Mutating a nanobody against a Pontibacter CYTH domain-containing protein

The surface this nanobody covers is a patch of beta strands and neighbouring loops on a CYTH domain-containing protein from Pontibacter. It mixes greasy side chains with polar and charged ones. Every structure and binding outcome below comes from a predictive model, and none is an experimental measurement.

Target sequence: MSRFLERESRVKQTKLYILENTSASLLNNKKWHRILGKLLNEGQSFKIKLLLSDRILTCDFIREIEVTSALFDETGNFIEYLESEFITLNRTEEMIGFLNELNINYLESSSQIIIMGYLK

Starting nanobody: QVQLQESGGGLEQPGGSLRLSCATSGVLSDVSAMGWYRQAPGKQRELVATFFDNTPPHYADFVEGRFTISRDNAKNTVYLQMNGLRPEDTAVYYCHASEFDPYSGSFEDYWGQGTQVTVSS

Folding the sequences together gives this model.
């Protein structure tokens, strides 16, 4: 199966999962794009948990965001914004200010920010 | 471990008010979100509201400003003030908590047993 067909199949499976297993999306593609663009501009790494995977992926270098609905990780994989259950990143006052300005919900500890894509 | 206990449900008239409470036994970390869900007979459970300590609460669209979620200063009780009640608000209301575990890198979910809210038609 081509990588294009695998990506489309994963997107379809994810949309079905969202419909059946989540009650709300907290972020649209526009807000995801602004968050990820901020992280890219600062060179800040983050971890991402995908809806259909138990794995936590570390995204150290986002070289380029070519589309407004997906990111491109350092290993060459596309991750669609809608696949993102949540991300975790190091806490900075600049990022807190940015999220507050955009009215984005997040959780925080002294060292981390967690930005949720969905509510159960 | 963590247990959630709802109270405050009951029978009301349309336009009336109820205040639901959710007491937490055990300790939720500071990296947690608490909220309310509801389930009417024959329907899927749906979000009502979620409280975030550091940001404004999230409300489902059907709330239309009628409900307010809040948390006490000790973080051990979450409230849902329900005003302008309608017959379609009739459901079992569940308290929910989602706690981030930094070691697993994921969330744990906790559910209460539910409290019945009935609004006469």
């Amino acid at each position: 199966m081509s990588r294009f067909l695998e990506r489309e199949s994963r997107v379809k499976q994810t949309k079905l999962y969202i419909l059946e297993n989540t009650s709300a999306s907290l972020l649209n593609n526009k807000k995801w794009h602004r968050i990820l663009g901020k992280l890219l501009n600062e060179g800040q790494s983050f971890k991402i948990k995908l809806l259909l995977s138990d794995r936590i992926l570390t995204c150290d270098f986002i070289r380029e965001i070519e589309v407004t609905s997906a990111l491109f990780d350092e290993t060459g994989n596309f991750i669609e914004y809608l696949e993102s259950e949540f991300i975790t990143l190091n806490r900075t006052e600049e990022m807190i200010g940015f999220l507050n300005e955009l009215n984005i919900n997040y959780l925080e500890s002294s060292s981390q920010i967690i930005i949720m894509g969905y509510l159960k | 471990q963590v247990q959630l206990q709802e109270s405050g449900g009951g029978l009301e008239q349309p336009g009336g008010s109820l205040r639901l409470s959710c007491a937490t036994s055990g300790v939720l970390s500071d990296v947690s979100a608490m909220g309310w869900y509801r389930q009417a007979p024959g329907k899927q459970r749906e979000l009502v509201a979620t409280f975030f300590d550091n940001t404004p609460p999230h409300y489902a669209d059907f709330v239309e400003g009628r409900f307010t979620i809040s948390r006490d200063n000790a973080k051990n009780t979450v409230y849902l003030q329900m005003n302008g009640l309608r017959p379609e608000d009739t459901a079992v209301y569940y308290c929910h908590a989602s706690e981030f575990d930094p070691y697993s890198g994921s969330f744990e979910d906790y559910w209460g047993q539910g409290t019945q809210v009935t609004v006469s038609s």

Numbering runs straight along each chain, with no antibody scheme. The nanobody's three binding loops are CDR1, CDR2 and CDR3. Mutations are always in the nanobody, and each mutant is compared with the parent, meaning the best design up to that point.

The first mutation is Ser32Tyr in CDR1, where the serine only grazes the target's Leu107. The mutant is predicted to be a far worse binder than the parent. The model cannot place it on the target with confidence, so there are no new contacts to interpret. Possibly the aromatic ring needs more room than this part of the loop has.

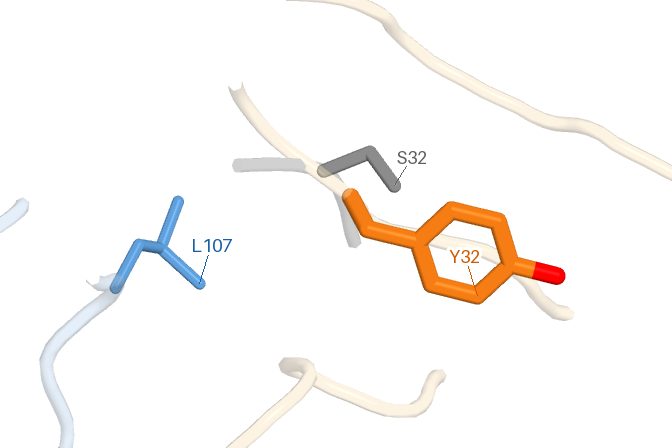
Ser32Tyr beside the target's Leu107, with the old side chain in gray, the new one in orange and target residues in blue. In every panel, a dashed line is a polar contact in that particular model; the text follows the consensus of the predictions, so the two can differ.

Val31Leu changes the residue next door, which lies against the target's Leu107, Ser109 and Ile114. Here the nanobody ends up binding better in the prediction. Leucine keeps those partners and adds Glu108 and Gln112, while the nanobody's Asp30 comes to rest on the target's Ser109. The longer side chain probably fills this partly hydrophobic spot more completely. This mutant becomes the parent.

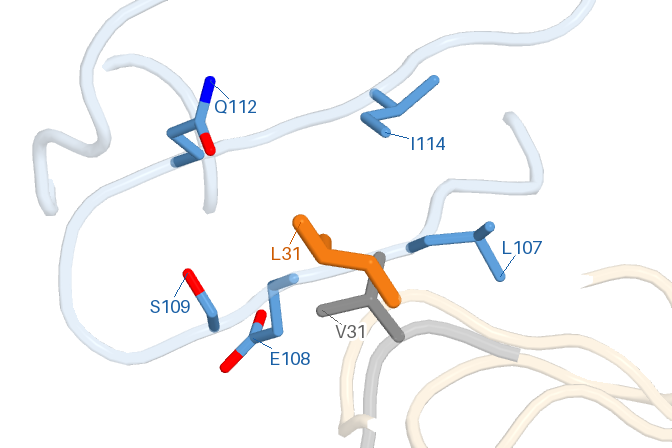
Val31Leu with the target's Leu107, Glu108, Ser109, Gln112 and Ile114.

Phe107Trp alters a CDR3 ring that sits on a hydrophobic cluster formed by the target's Phe86, Leu107, Ile114 and Met116. The computed outcome is a large loss of binding, and no reliable docking emerges. Tryptophan is also aromatic, but its double ring may be too broad for a site that accommodates phenylalanine.

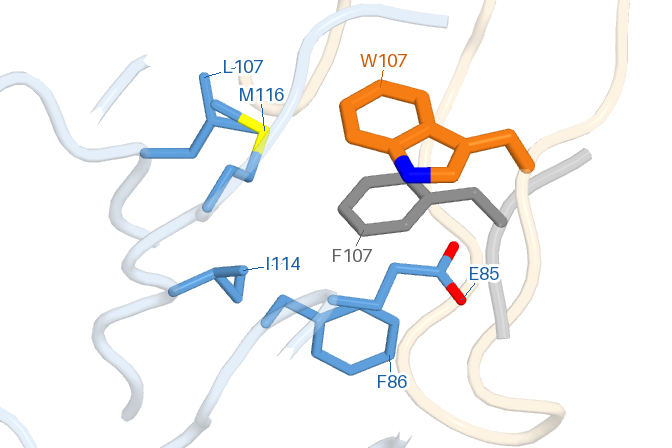
Phe107Trp with the target's Phe86, Leu107, Ile114 and Met116.

Back in CDR1, Ala33Leu replaces a methyl group that just brushes the target's Leu107. This is predicted to leave the nanobody a much poorer binder, with no dependable placement on the target. A light contact need not mean spare room, and leucine may crowd either the target or the nanobody's own loops.

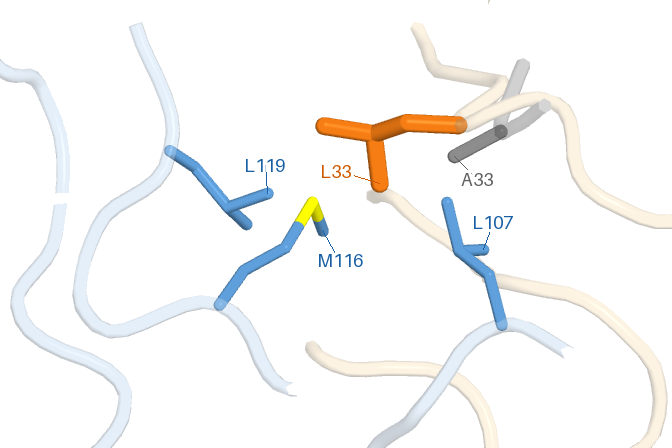
Ala33Leu laid onto the parent's pose, near the target's Leu107, Met116 and Leu119.

His58Tyr is in CDR2, where the histidine leans on the target's Ala24, Leu26 and Leu119. Apply it and modelled binding stays about flat. Tyrosine meets the same residues, which suggests that either ring can cover this nonpolar patch. The parent keeps its histidine.

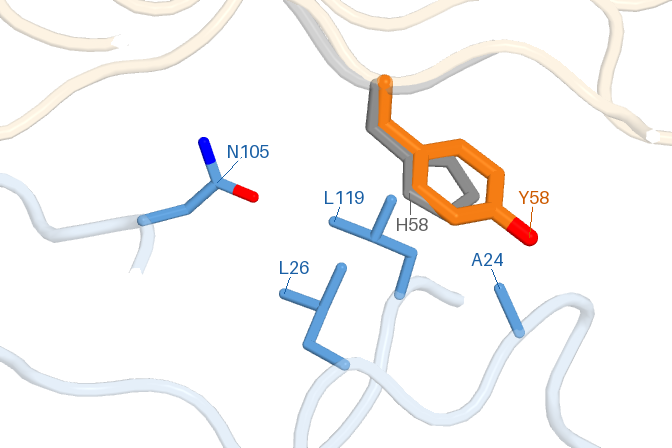
His58Tyr with the target's Ala24, Leu26 and Leu119.

Phe52Val, also in CDR2, takes away a ring that rests on the target's Asn105 and Leu107. With it in place, predicted binding falls steeply. The nanobody docks differently, putting Val52 against the target's Lys47, Leu89 and Asn90, with a backbone hydrogen bond to Asn90. These contacts belong to another pose, so I read them as a sign that the ring helps hold the original one.

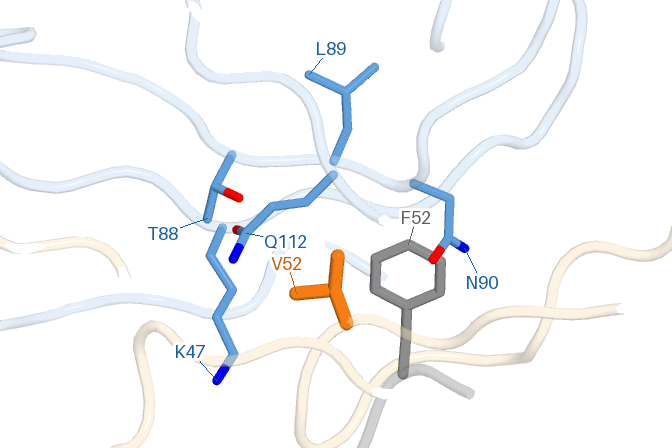
Phe52Val with the parent laid onto the mutant's pose, near the target's Lys47, Leu89 and Asn90.

Met34Asn changes a CDR1 residue that has no consistent contact with the target. The mutant is expected to bind about as well as the parent, and it is not kept. Asparagine also stays clear of the target, and some extra contact between the nanobody's Asp109 and the target's Lys120 brings no evident benefit. Position 34 usually faces a nanobody's core, so this result should not be taken to mean that folding is unaffected.

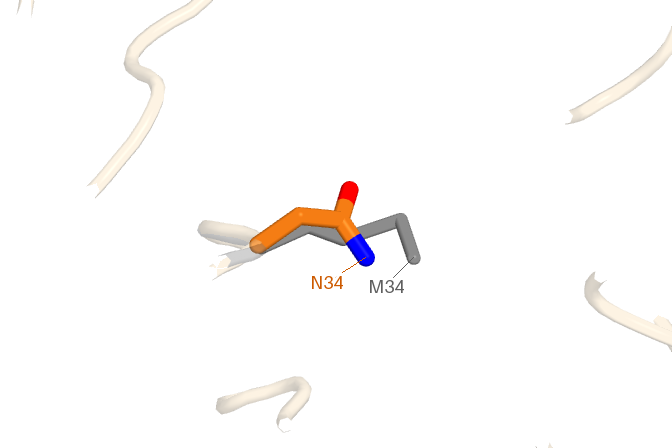
Met34Asn, with no target residue close enough to be drawn.

Phe107Ser returns to the CDR3 ring on the target's Phe86, Leu107, Ile114 and Met116. The nanobody ends up binding far worse in the model. Serine makes no lasting contact, and the loop adjusts: the nanobody's Phe100 leaves the target's Thr88 and picks up Leu107 and Met116, while the nanobody's Pro102 takes over at Thr88. That evidently fails to replace the missing ring. Taken with the tryptophan mutant, this suggests a site that needs hydrophobic bulk of a particular size.

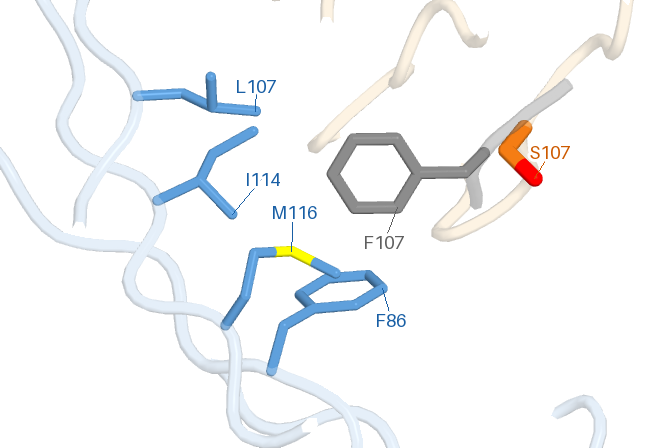
Phe107Ser with the target's Phe86, Leu107, Ile114 and Met116.

Asp30Gln swaps an acidic CDR1 residue lying against the target's Ser109 for a longer, neutral one. The predicted outcome is essentially no change. Glutamine touches the same serine, so the negative charge seems unimportant here. Asp30 stays in the parent.

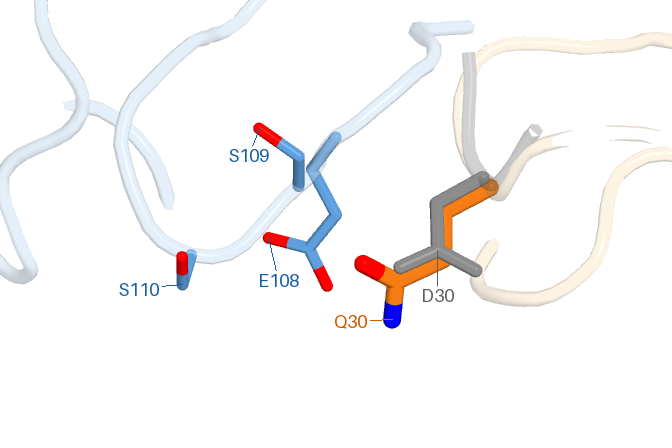
Asp30Gln near the target's Glu108, Ser109 and Ser110.

Ser106Met is in CDR3, where the serine skims the target's Lys49 and Phe86. Against the parent, binding is predicted to be about unchanged, and the mutation is not carried forward. Methionine does reach the target's Lys49, Asp54 and Ile56, but added contact need not add affinity. Perhaps pinning a flexible side chain on a partly charged surface costs as much as it returns.

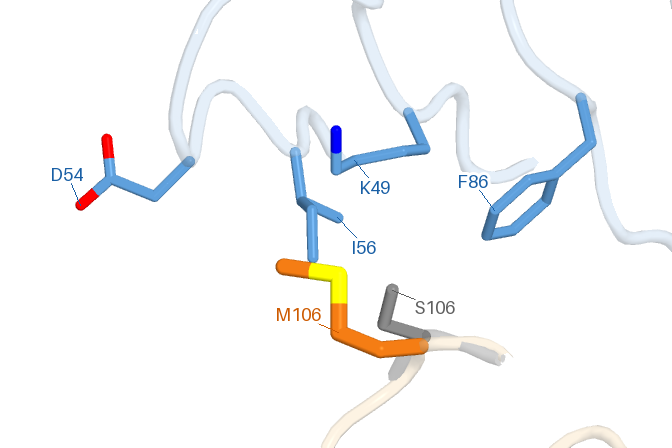
Ser106Met with the target's Lys49, Asp54, Ile56 and Phe86.

Leu31Ile puts an isomer in place of the CDR1 leucine touching the target's Leu107, Glu108, Ser109, Gln112 and Ile114. Make this swap and computed binding goes down sharply. Isoleucine keeps those partners except Gln112. In CDR2, the nanobody's Thr55 loses its hydrogen bond to the target's Asn105, and its Phe52 gains contact with the target's Leu26 and Leu119. Isoleucine, like valine, branches right beside the backbone, so leucine's more distant branch may fit better, though the contacts do not fully explain so large a drop.

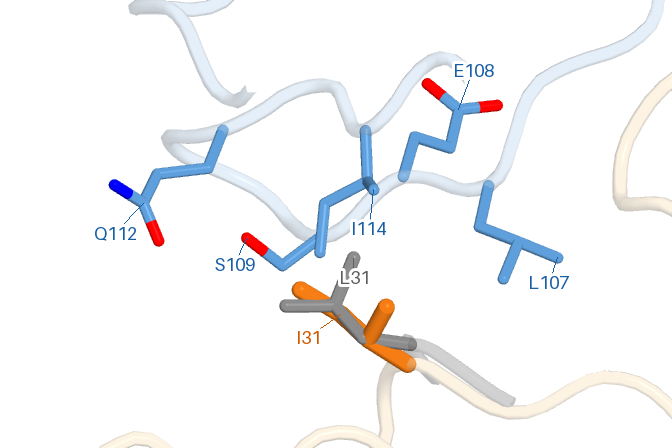
Leu31Ile with the target's Leu107, Glu108, Ser109, Gln112 and Ile114.

Pro56Gly replaces a CDR2 proline whose backbone makes a hydrogen bond with the target's Asn105. With glycine in place, predicted binding stays roughly level, and the parent is retained. The residue now only brushes Asn105, so neither the rigid proline ring nor that particular bond appears essential.

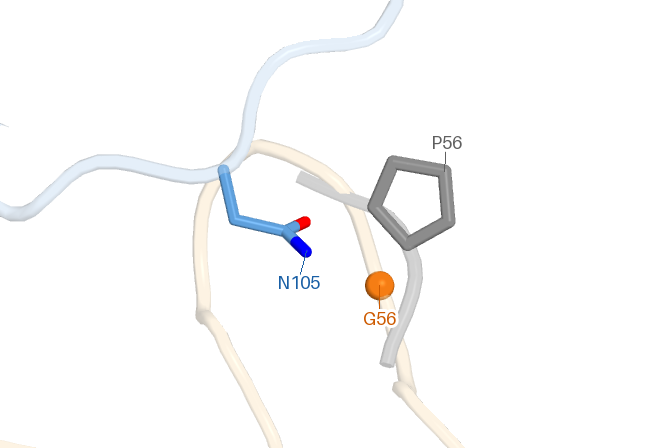
Pro56Gly beside the target's Asn105.

Thr55Phe changes the adjacent threonine, which hydrogen-bonds to the target's Asn105 and nestles against both it and Tyr106. The mutant is predicted to be a much worse binder than the parent, and the model finds no convincing arrangement for the pair. The swap removes a hydroxyl and adds considerable bulk at a close polar contact. Either could be responsible.

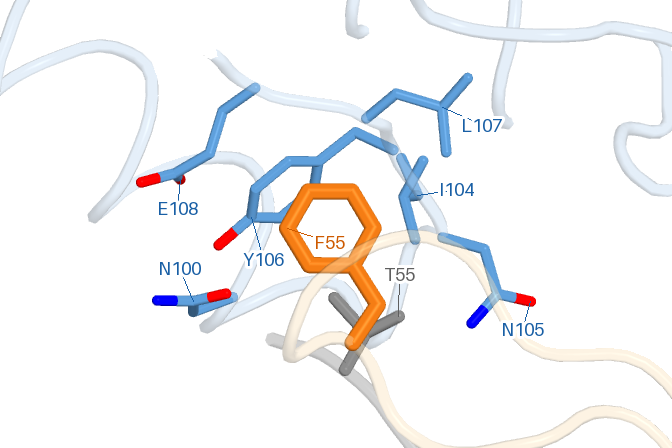
Thr55Phe laid onto the parent's pose, near the target's Ile104, Asn105, Tyr106 and Leu107.

Phe100Ile affects the CDR3 ring that covers the target's Phe86, Thr88 and Ile114. The nanobody ends up with far weaker predicted binding and no trustworthy docking. Isoleucine is thoroughly hydrophobic, so greasiness alone seems insufficient. The flat face and reach of phenylalanine probably matter.

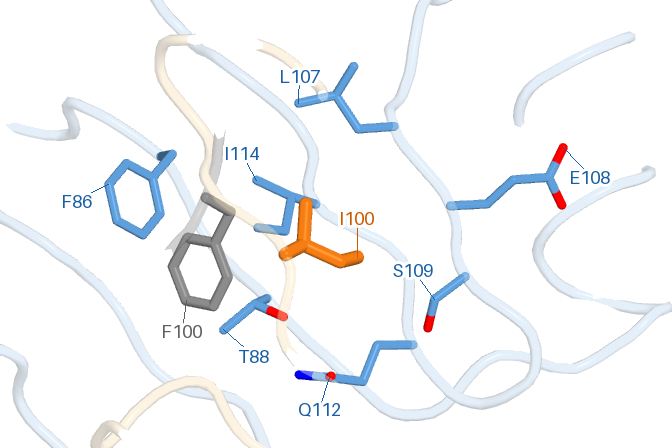
Phe100Ile with the target's Phe86, Thr88 and Ile114.

Gly105Phe adds a side chain to a CDR3 position that only just meets the target's Ile56 and Phe86. The modelled outcome is an improvement in binding. The ring spreads across the target's Lys47, Lys49, Ile56, Phe86 and Thr88, and the nanobody's Asp109 makes fuller contact with the target's Lys120. Lysines have long hydrocarbon stems, so this patch can suit a ring despite its charges. Covering it is the likely source of the gain, since the same Asp109 contact appeared with Met34Asn to no effect. This mutant becomes the parent.

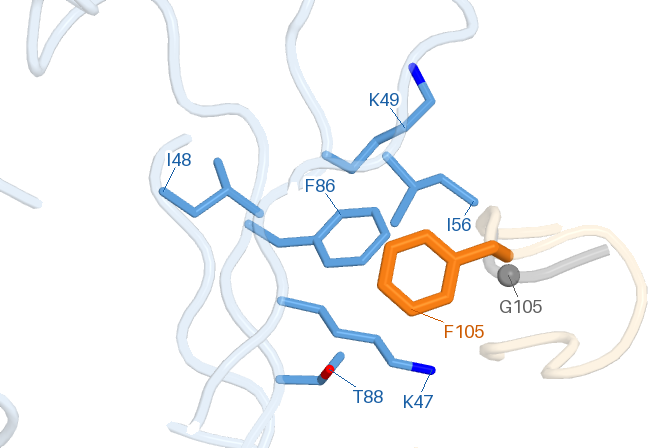
Gly105Phe with the target's Lys47, Lys49, Ile56, Phe86 and Thr88.

Phe105Asn replaces that ring, lying over the target's Lys47, Lys49, Ile56, Phe86 and Thr88, with a small amide. This is predicted to leave the nanobody a poorer binder than its new parent. Asparagine retains only Ile56, supporting the idea that broad nonpolar coverage is what helps here. Phe105 stays.

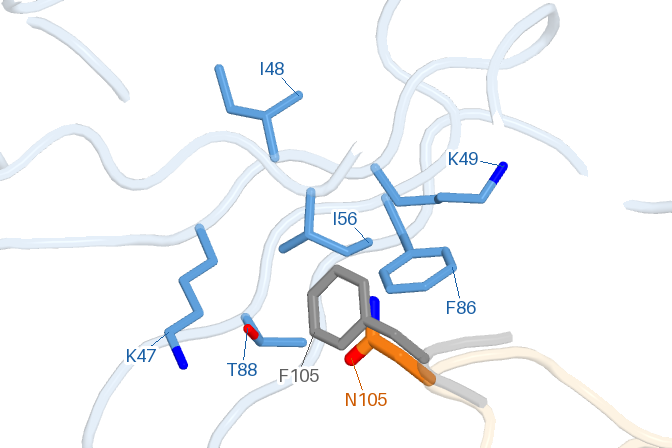
Phe105Asn with the target's Lys47, Lys49, Ile56, Phe86 and Thr88.

Phe52Ala trims the CDR2 ring on the target's Asn105 and Leu107 to a methyl group. If it is applied, expected binding goes down. Alanine makes only glancing contact with the target's Tyr106 and Leu107. The nanobody's Thr55 and Pro56 also lose their hydrogen bonds to the target's Asn105, and its His58 comes away from the target's Leu26. As with valine, the ring appears to be needed to seat CDR2. The drop is milder than valine's, but the parents differ, so the two cannot be ranked directly.

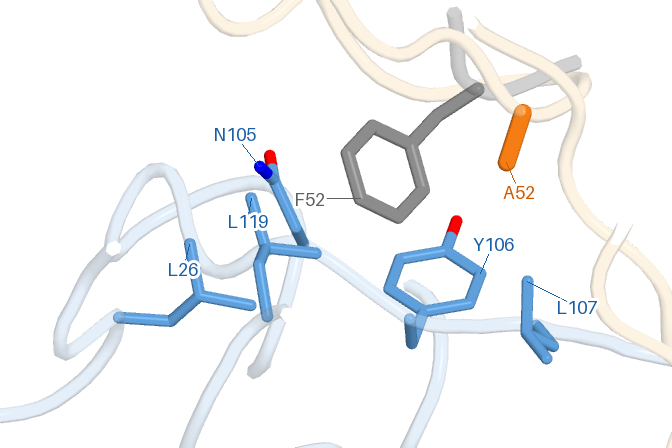
Phe52Ala with the target's Leu26, Asn105, Tyr106 and Leu107.

Pro56Gln revisits the proline whose backbone bonds to the target's Asn105. With it in place, computed binding holds about steady, so it is not adopted. Glutamine keeps the backbone hydrogen bond. Together with the glycine result, this suggests that the side chain here contributes little.

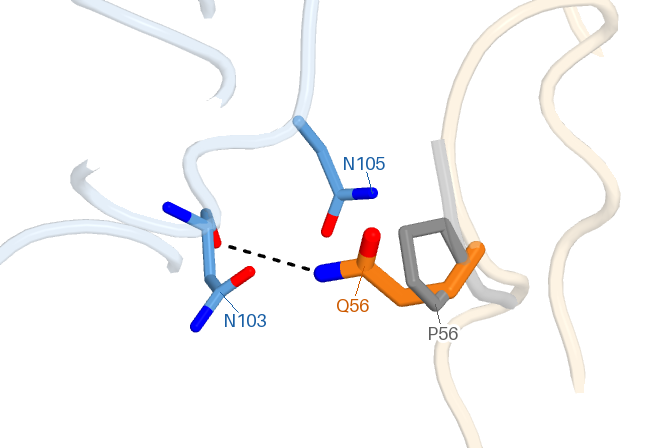
Pro56Gln near the target's Asn103 and Asn105.

The best design overall is the starting nanobody with Val31Leu/Gly105Phe. It is predicted to bind far better than the starting sequence, and its interface is modelled with confidence.

Final nanobody: QVQLQESGGGLEQPGGSLRLSCATSGVLSDLSAMGWYRQAPGKQRELVATFFDNTPPHYADFVEGRFTISRDNAKNTVYLQMNGLRPEDTAVYYCHASEFDPYSFSFEDYWGQGTQVTVSS

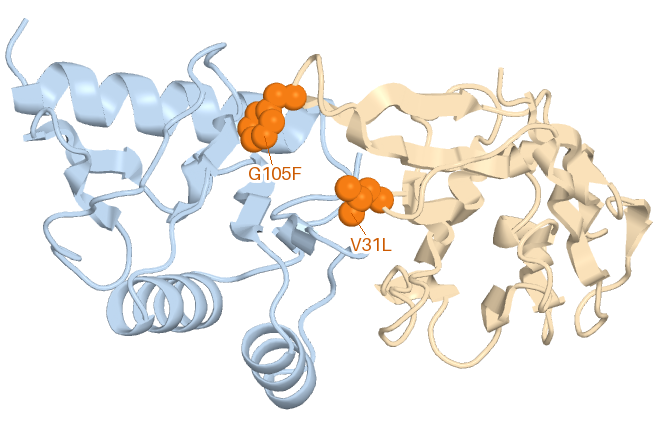
The whole final complex, with the target in pale blue, the nanobody in pale orange and the side chains of Leu31 and Phe105 as orange spheres.

What the predictions favor on this target is well-fitted hydrophobic coverage around its Phe86, Leu107, Ile114 and Met116. The nanobody supplies that with phenylalanines at 100 and 107 and leucine at 31, while a further phenylalanine at 105 extends the coverage to the target's Ile56 and nearby lysines. In CDR2, the predictions favor keeping Phe52 against the target's Asn105 and Leu107, with the small, hydrogen-bonding Thr55 alongside.

The nanobody's positions 30, 56, 58 and 106 look tolerant of the swaps tried, as does position 34 away from the interface. Its Leu47 and Thr50 touch the target's Leu119, its Tyr37 touches Lys120, and its Asp109 forms a salt bridge with that lysine, but none of these is mutated, so their importance is untested.

The changes the predictions argue against in the nanobody are added bulk at 32, 33 or 55, loss of the ring at 52, 100, 105 or 107, a larger ring at 107, and branching next to the backbone at 31. In the model, a hydrophobic side chain pays off here only when its shape suits the spot.